Interviewer: The target is a DUF1259 domain-containing protein from Bacillaceae, with the sequence: MDELYQGYEDFRSKGEPKERKEKSLCHEFASIVHGKGKEQVEKGTCSVDLTRDFHVTIEGKDASSVLVAHLSFGELDNKGNALNLSEVTVLETEVFPFSKALLQQELTVSAIHNHWIYTDPTILYIHVQSVEPPINFAKKMAKAFSALKSFPVSSG

The starting minibinder is: MFVLVIENEKRKKALIYTADDDGRASSKLVDVDDPDARKVIAKAKDSKNVDDIKDHEIYVLVPNQ

Co-folded model of the target and the binder:
């Protein structure tokens, strides 16, 4: 029965229900990529919305809102593995070095495609997936982000 | 036109990304034994931009003008 207490935050509260949290797995996940976690407790999911730090137009209109670096996890099991997903807007020149960095981290590149055309500059979207502990995924993504010309930033 | 191939040796699959000059880009997951895929993969390997990363190979075909 002697179970080692894990090294992440202690969220036990004196005399309060366990649902009260000061920090969570979602918070730790998001902090690794310097983002803010959005938790849907009922669904057991976590997401982080980052963006790319550059300007883009579609047919001459400002379209910076289409720039994303989204990370999420869900389906967390009792062994600590989750389904981890990411979608990252990249410049055309970033497709190869970012894909290479993702593979070096042993992540799966699921798809590479455009969403929009007549953009300036040309942008593409790379999708990433894994099944592993979410903290491992966040660390791997943070390392891979270093291959981008700029590290994704918080949306807010 | 730009082509990137990510080959997974264990799964016998390849993700083939293509992008044209008009900004249209897509990727397909194909069997490495598919005849059309083998032609694209062979061309990508001839580009001499091959990296071997843990059961994956990355290829870049640089388009000619």
């Amino acid at each position: 029965m002697d179970e080692l207490y894990q090294g992440y935050e202690d969220f036990r509260s004196k005399g309060e229900p366990k649902e009260r949290k000061e920090k969570s797995l979602c918070h730790e996940f998001a902090s690794i990529v310097h983002g803010k976690g959005k938790e849907q407790v009922e669904k057991g999911t976590c997401s982080v919305d980052l963006t790319r730090d550059f300007h883009v137009t579609i047919e001459g209109k400002d379209a910076s809102s289409v720039l994303v670096a989204h990370l999420s996890f869900g389906e967390l099991d009792n062994k600590g593995n989750a389904l981890n997903l990411s979608e990252v807007t990249v410049l055309e020149t970033e497709v190869f070095p970012f894909s290479k960095a993702l593979l070096q981290q042993e992540l799966t590149v699921s798809a590479i495609h455009n969403h929009w055309i007549y953009t300036d500059p040309t942008i593409l979207y790379i999708h990433v997936q894994s099944v592993e502990p979410p903290i491992n995924f966040a660390k791997k993504m943070a390392k891979a982000f270093s291959a981008l010309k700029s590290f994704p930033v918080s949306s807010g | 036109m730009f082509v990137l191939v990510i080959e997974n040796e264990k799964r016998k699959k390849a993700l083939i990304y293509t992008a044209d000059d008009d900004g249209r880009a897509s990727s397909k997951l194909v069997d490495v034994d598919d005849p059309d895929a083998r032609k694209v993969i062979a061309k990508a390997k001839d580009s001499k931009n091959v990296d071997d990363i843990k059961d994956h190979e990355i290829y870049v075909l640089v388009p000619n003008q």

Designer: All structures and binding effects discussed here are predictions, and none has been measured.

Interviewer: What do the binder swaps Leu4→Met/Tyr17→Arg/Ser26→Ala do to complex formation?

Designer: It is predicted to be disfavoured, with no reliable pose. Originally, Leu4 rests on target Phe96 and Tyr17 on target Val95, Ile112 and Leu124, while Ser26 only grazes the target. Arginine's charge probably suits that hydrophobic patch poorly. The starting design remains the template for the next round.

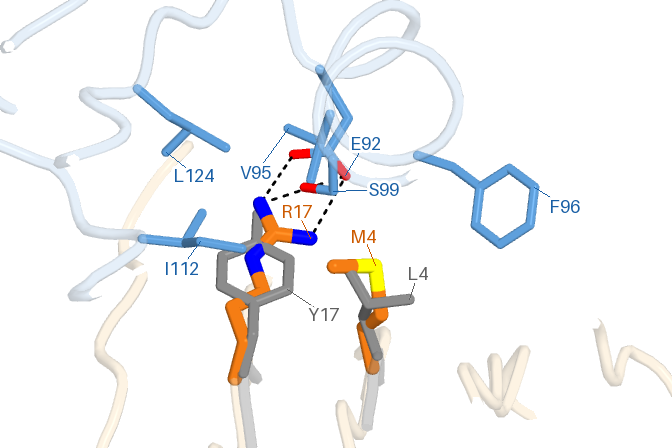
Tyr17→Arg and Leu4→Met near target Val95, Phe96, Ile112 and Leu124, with old side chains gray, new ones orange and target residues blue. Only one of the repeated predictions is pictured each time, with dashes for its possible hydrogen bonds; the description keeps to bonds found in a majority of the models.

Interviewer: What consequence does Leu15→Tyr/Arg24→Gln/Ala25→Asn have?

Designer: Predicted binding becomes much weaker, and the model cannot place the binder with confidence. Leu15 lies against target Val109 and Ser110, Ala25 hydrogen-bonds through its backbone to target Asn114, and Arg24 is peripheral. Larger side chains at 15 and 25 may crowd the fit.

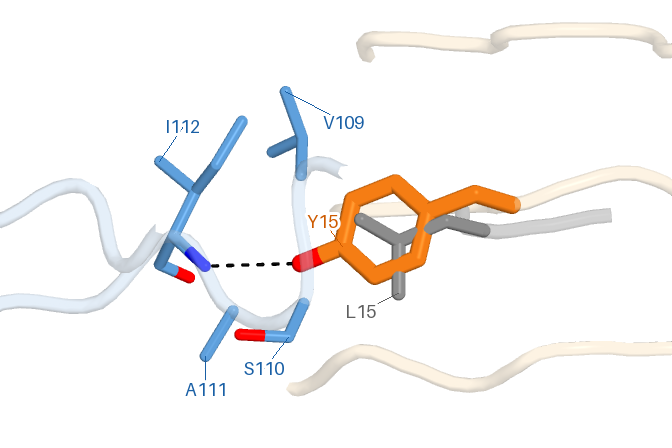
Leu15→Tyr beside target Val109, Ser110 and Ile112.

Interviewer: True or false: Ile6→Val/Tyr17→Glu favours binding.

Designer: False; it is predicted to disfavour binding strongly, leaving no dependable pose. Valine shortens the side chain that meets target Leu103 and Val109, and glutamate brings charge to Tyr17's hydrophobic patch. Either could cost nonpolar contact.

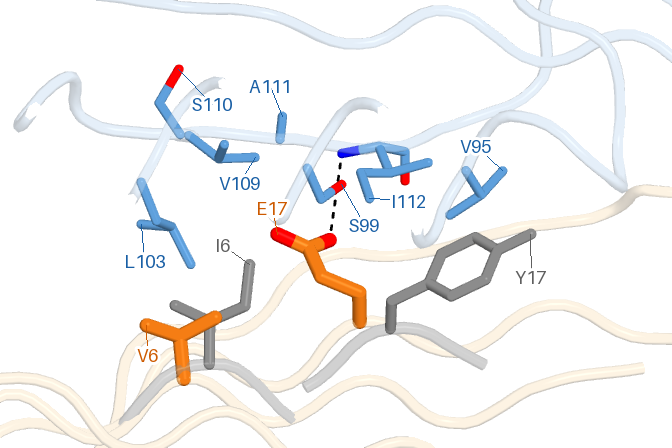
Tyr17→Glu and Ile6→Val near target Val95, Leu103, Val109 and Ile112.

Interviewer: Does Ser26→Thr/Ser27→Tyr/Ile53→Leu leave binding unchanged?

Designer: No, predicted binding drops sharply and the pose becomes uncertain. Ser27 hydrogen-bonds to the backbone of target Ile112, pairing strand with strand, and tyrosine may be too large there. Leucine also reshapes the side chain facing target Lys100, Leu103 and Gln104, so the blame could be shared.

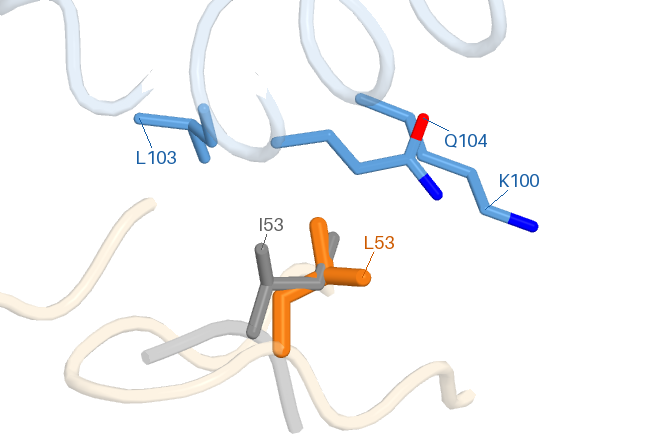
Ile53→Leu against target Lys100, Leu103 and Gln104.

Interviewer: Would I regret ordering Ile6→Lys/Gly23→Ser/Ser27→Ile?

Designer: Probably; modelled binding gets far worse, without a convincing complex. Lysine puts charge where Ile6 meets target Leu103 and Val109, and isoleucine lacks the hydroxyl that Ser27 offers the target's backbone. Gly23 only brushes target Asn114.

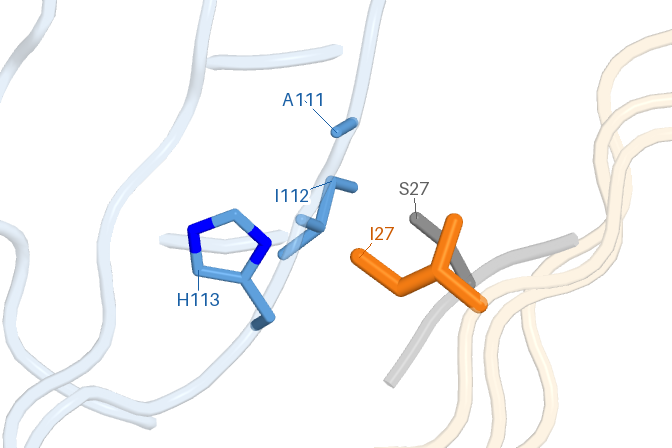
Ser27→Ile, laid onto the earlier design's pose, beside target Ala111, Ile112 and His113.

Interviewer: Predict how Leu4→Tyr/Ser27→Asn affects complex formation.

Designer: It is predicted to be strongly disfavoured, again with no trustworthy pose. Asparagine can hydrogen-bond, but perhaps only something as short as serine fits against target Ile112. Tyrosine's added bulk beside target Phe96 could also be responsible.

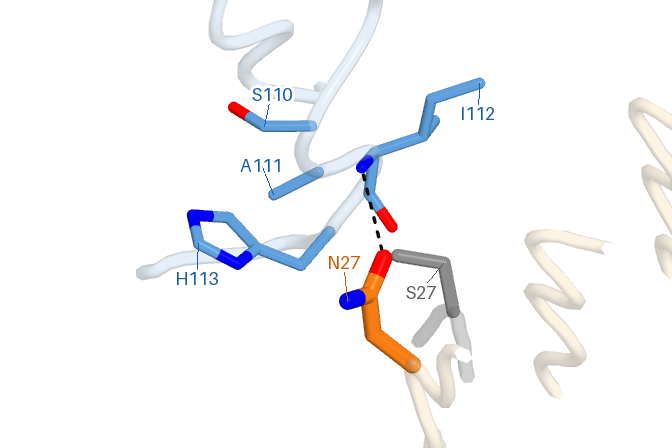
Ser27→Asn near target Ser110, Ile112 and His113.

Interviewer: What follows from Ala25→Ser/Ile58→Leu?

Designer: Computed binding becomes weaker. Ser25 adds side-chain hydrogen bonding to target Asn114, but the backbone-to-backbone bond disappears, which may be a poor trade. Leu58 touches target Phe96, Lys100 and Leu103, just as isoleucine does.

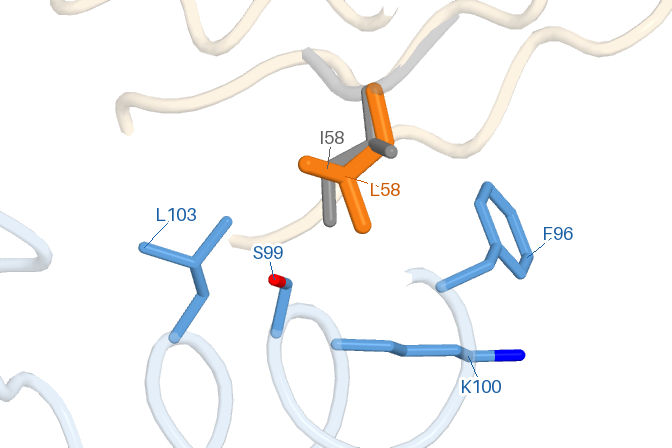
Ile58→Leu among target Phe96, Lys100 and Leu103.

Interviewer: True or false: Tyr17→Phe/Lys54→Glu/Ile58→Thr favours binding.

Designer: False; binding is predicted to suffer. Phe17 keeps tyrosine's partners, but in the binder's loop, Glu54 turns a salt bridge with target Glu106 into a meeting of like charges. The smaller, more polar Thr58 leaves target Phe96 and Lys100 and scarcely reaches Leu103. Those two changes seem the likelier costs.

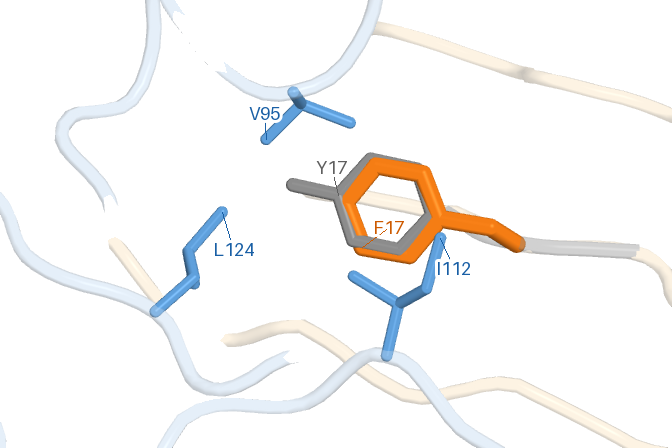
Tyr17→Phe beside target Val95, Ile112 and Leu124.

Interviewer: Is binding unchanged by Tyr17→Leu/Asp51→Gln/Lys54→Ile?

Designer: No, predicted binding goes down. Leu17 keeps target Ile112 but loses Val95 and Leu124, suggesting that a ring spans this patch better. Gln51 trades a salt bridge with target Lys100 for a hydrogen bond and reaches Phe96, while Ile54 touches target Glu106 without pairing charges. New contacts from binder Phe2 to target Glu92, and binder Arg24 to target Ile117, apparently do not compensate.

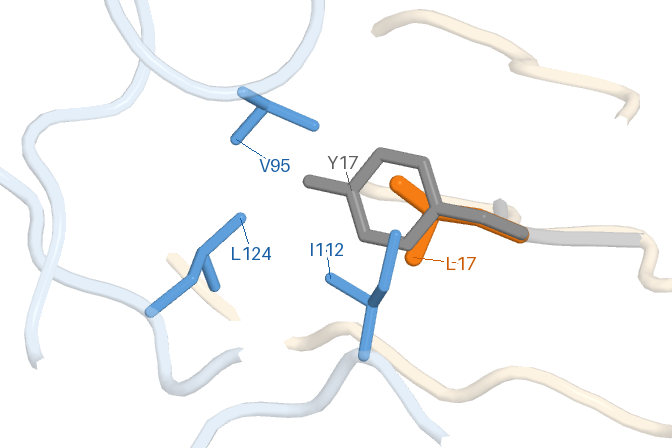
Tyr17→Leu beside target Val95, Ile112 and Leu124.

Interviewer: Is Glu9→Lys/Ser26→Asp/Asp51→Tyr an order I'd regret?

Designer: No, it improves predicted binding and becomes the template. Tyr51 gives up the salt bridge but lies against target Phe96 and Lys100, where a ring can cover both an aromatic side chain and lysine's hydrocarbon stem. That is the likeliest gain, though it is not isolated: Lys9 makes no lasting contact, and Asp26 still only skims target Ile112 and His113.

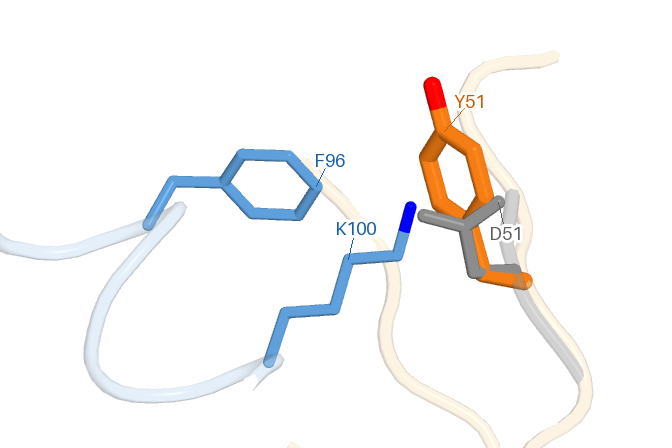
Asp51→Tyr next to target Phe96 and Lys100.

Interviewer: How does complex formation fare with Tyr17→Gln/Tyr51→Pro?

Designer: It is predicted to be heavily disfavoured, and no clear pose emerges. This removes the rings covering target Val95 and Ile112 on one hand, and Phe96 and Lys100 on the other. Proline may also distort the binder's strand.

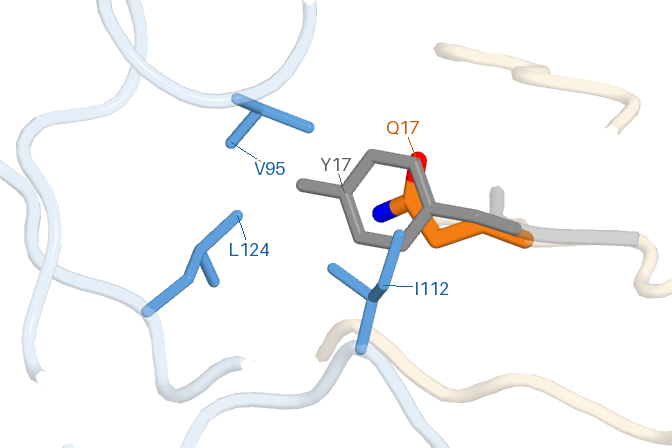
Tyr17→Gln near target Val95, Ile112 and Leu124.

Interviewer: What does Ala25→Gly/Asp55→Lys do to binding?

Designer: Predicted binding becomes stronger, and both swaps join the template. Gly25 keeps the backbone bonds to target Asn114, while binder Gly23 gains one to that residue and binder Arg24 meets target Ile117. Losing the methyl may let this strand settle closer. Lys55 only brushes target Glu106, though it replaces a negative charge near that acid. The gain comes despite Lys54 losing its salt bridge and Ile58 losing contact with target Ser99.

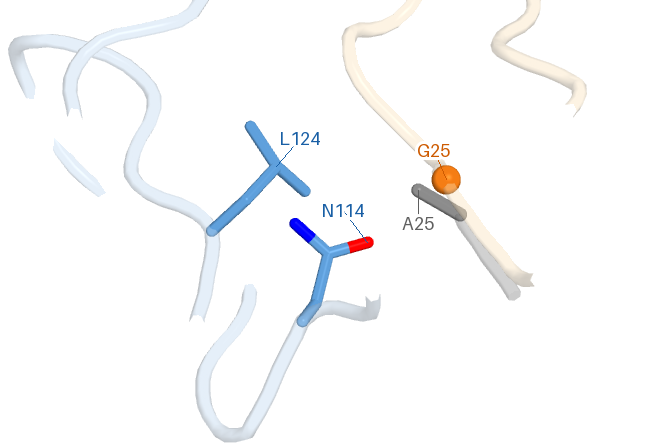
Ala25→Gly beside target Asn114 and Leu124.

Interviewer: True or false: Leu15→Lys/Lys54→Ser favours binding over that template.

Designer: False; the prediction is much worse, with no reliable placement. Lysine brings charge to Leu15's largely nonpolar contact with target Val109 and Ser110. Serine is probably too short to reach target Gln104 and Glu106 as Lys54 does.

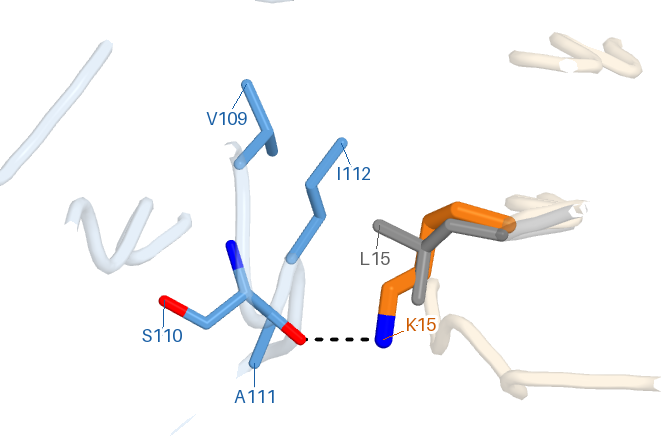
Leu15→Lys near target Val109, Ser110 and Ile112.

Interviewer: Does Gly25→Gln/Asp26→Tyr leave binding as it is?

Designer: No, computed binding falls steeply. Gln25 retains the backbone-to-backbone bond and presses on target Asn114 and Leu124, but the recently gained Gly23 and Arg24 contacts vanish. Along with the asparagine and serine rounds, this suggests little room at 25. Tyr26 hardly touches the target, yet cannot be ruled out.

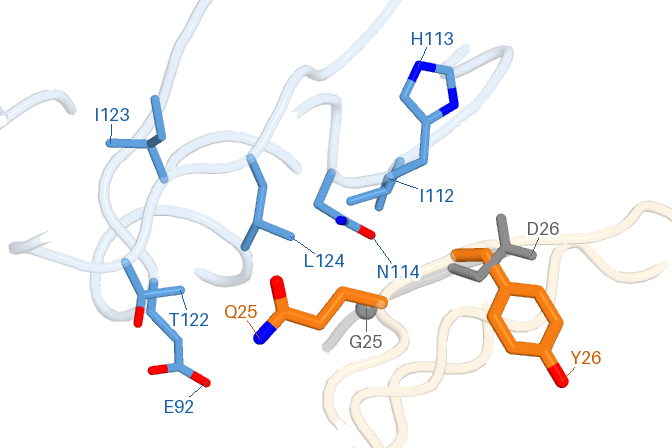
Gly25→Gln and Asp26→Tyr near target Ile112, His113, Asn114 and Leu124.

Interviewer: Would I regret Asp26→Tyr/Tyr51→Ile/Lys54→His?

Designer: Probably; expected binding gets far worse. Ile51 touches target Phe96 and Lys100, where this template's tyrosine touches only Phe96. His54 keeps target Glu106 but loses Gln104, and Tyr26 stays marginal. These modest changes do not explain so large a drop, although Tyr26 is shared with the previous round.

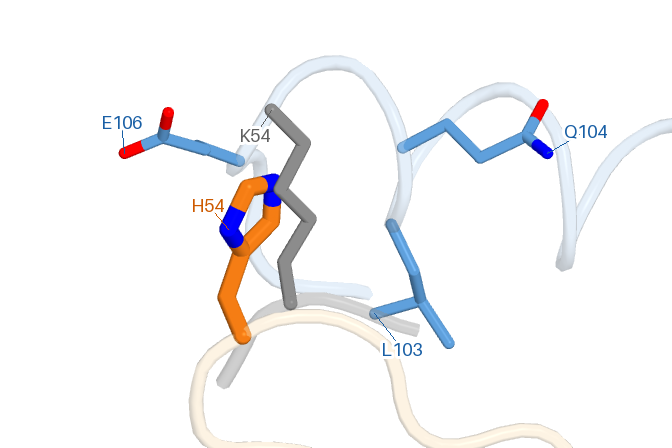
Lys54→His beside target Gln104 and Glu106.

Interviewer: What is the outlook for complex formation with Leu29→Tyr/Ile53→Val?

Designer: It is predicted to be favoured, so both swaps carry forward. Val53 keeps isoleucine's contacts with target Lys100, Leu103 and Gln104, Tyr29 makes no steady contact, and binder Leu15 now also reaches target Ile112. The smaller valine may allow closer seating, but neither swap is tested alone.

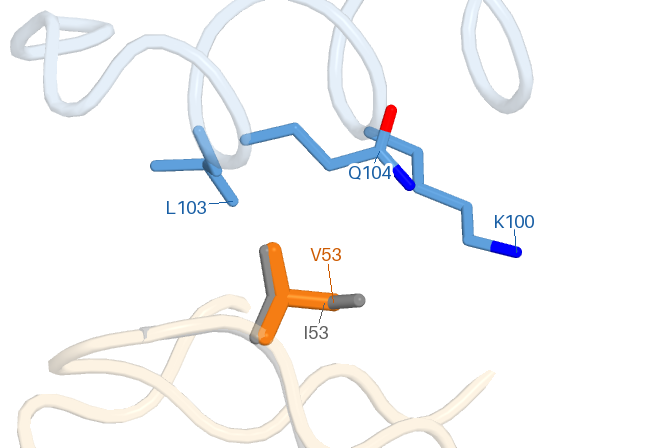
Ile53→Val against target Lys100, Leu103 and Gln104.

Interviewer: Which design comes out best overall?

Designer: This latest one, with a confidently modelled interface and far better predicted binding than the start. It carries Glu9→Lys/Ala25→Gly/Ser26→Asp/Leu29→Tyr/Asp51→Tyr/Ile53→Val/Asp55→Lys.

Its sequence is: MFVLVIENKKRKKALIYTADDDGRGDSKYVDVDDPDARKVIAKAKDSKNVYDVKKHEIYVLVPNQ

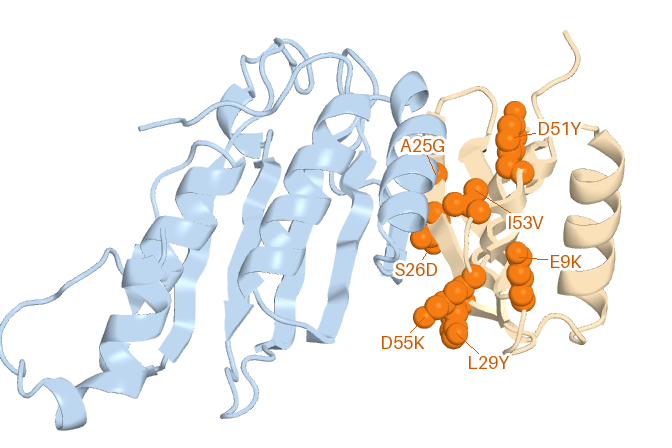
The whole final complex, target pale blue and binder pale orange, with side chains that differ from the start as orange spheres.

Interviewer: So what does this target want from a binder?

Designer: The predictions favour strand pairing flanked by hydrophobic cover. Binder Gly25 and Ser27 hydrogen-bond to target Asn114 and Ile112, and seem to need to stay small. Binder Ile6, Leu15 and Tyr17 cover target Val95, Leu103, Val109, Ile112 and Leu124, with aliphatic side chains favoured at 6 and 15 and a ring at 17. Along the target's helix, the predictions favour Tyr51 against Phe96, compact nonpolar Val53 and Ile58 around Lys100 and Leu103, and a long Lys54 by Gln104 and Glu106. Binder His56 and Val60 complete that face, though neither is varied.

They argue against charge at binder positions 6, 15 and 17, bulk at 25 and 27, tyrosine at 26, proline at 51 and an acid facing target Glu106. Because every round combines swaps, each preference remains an inference.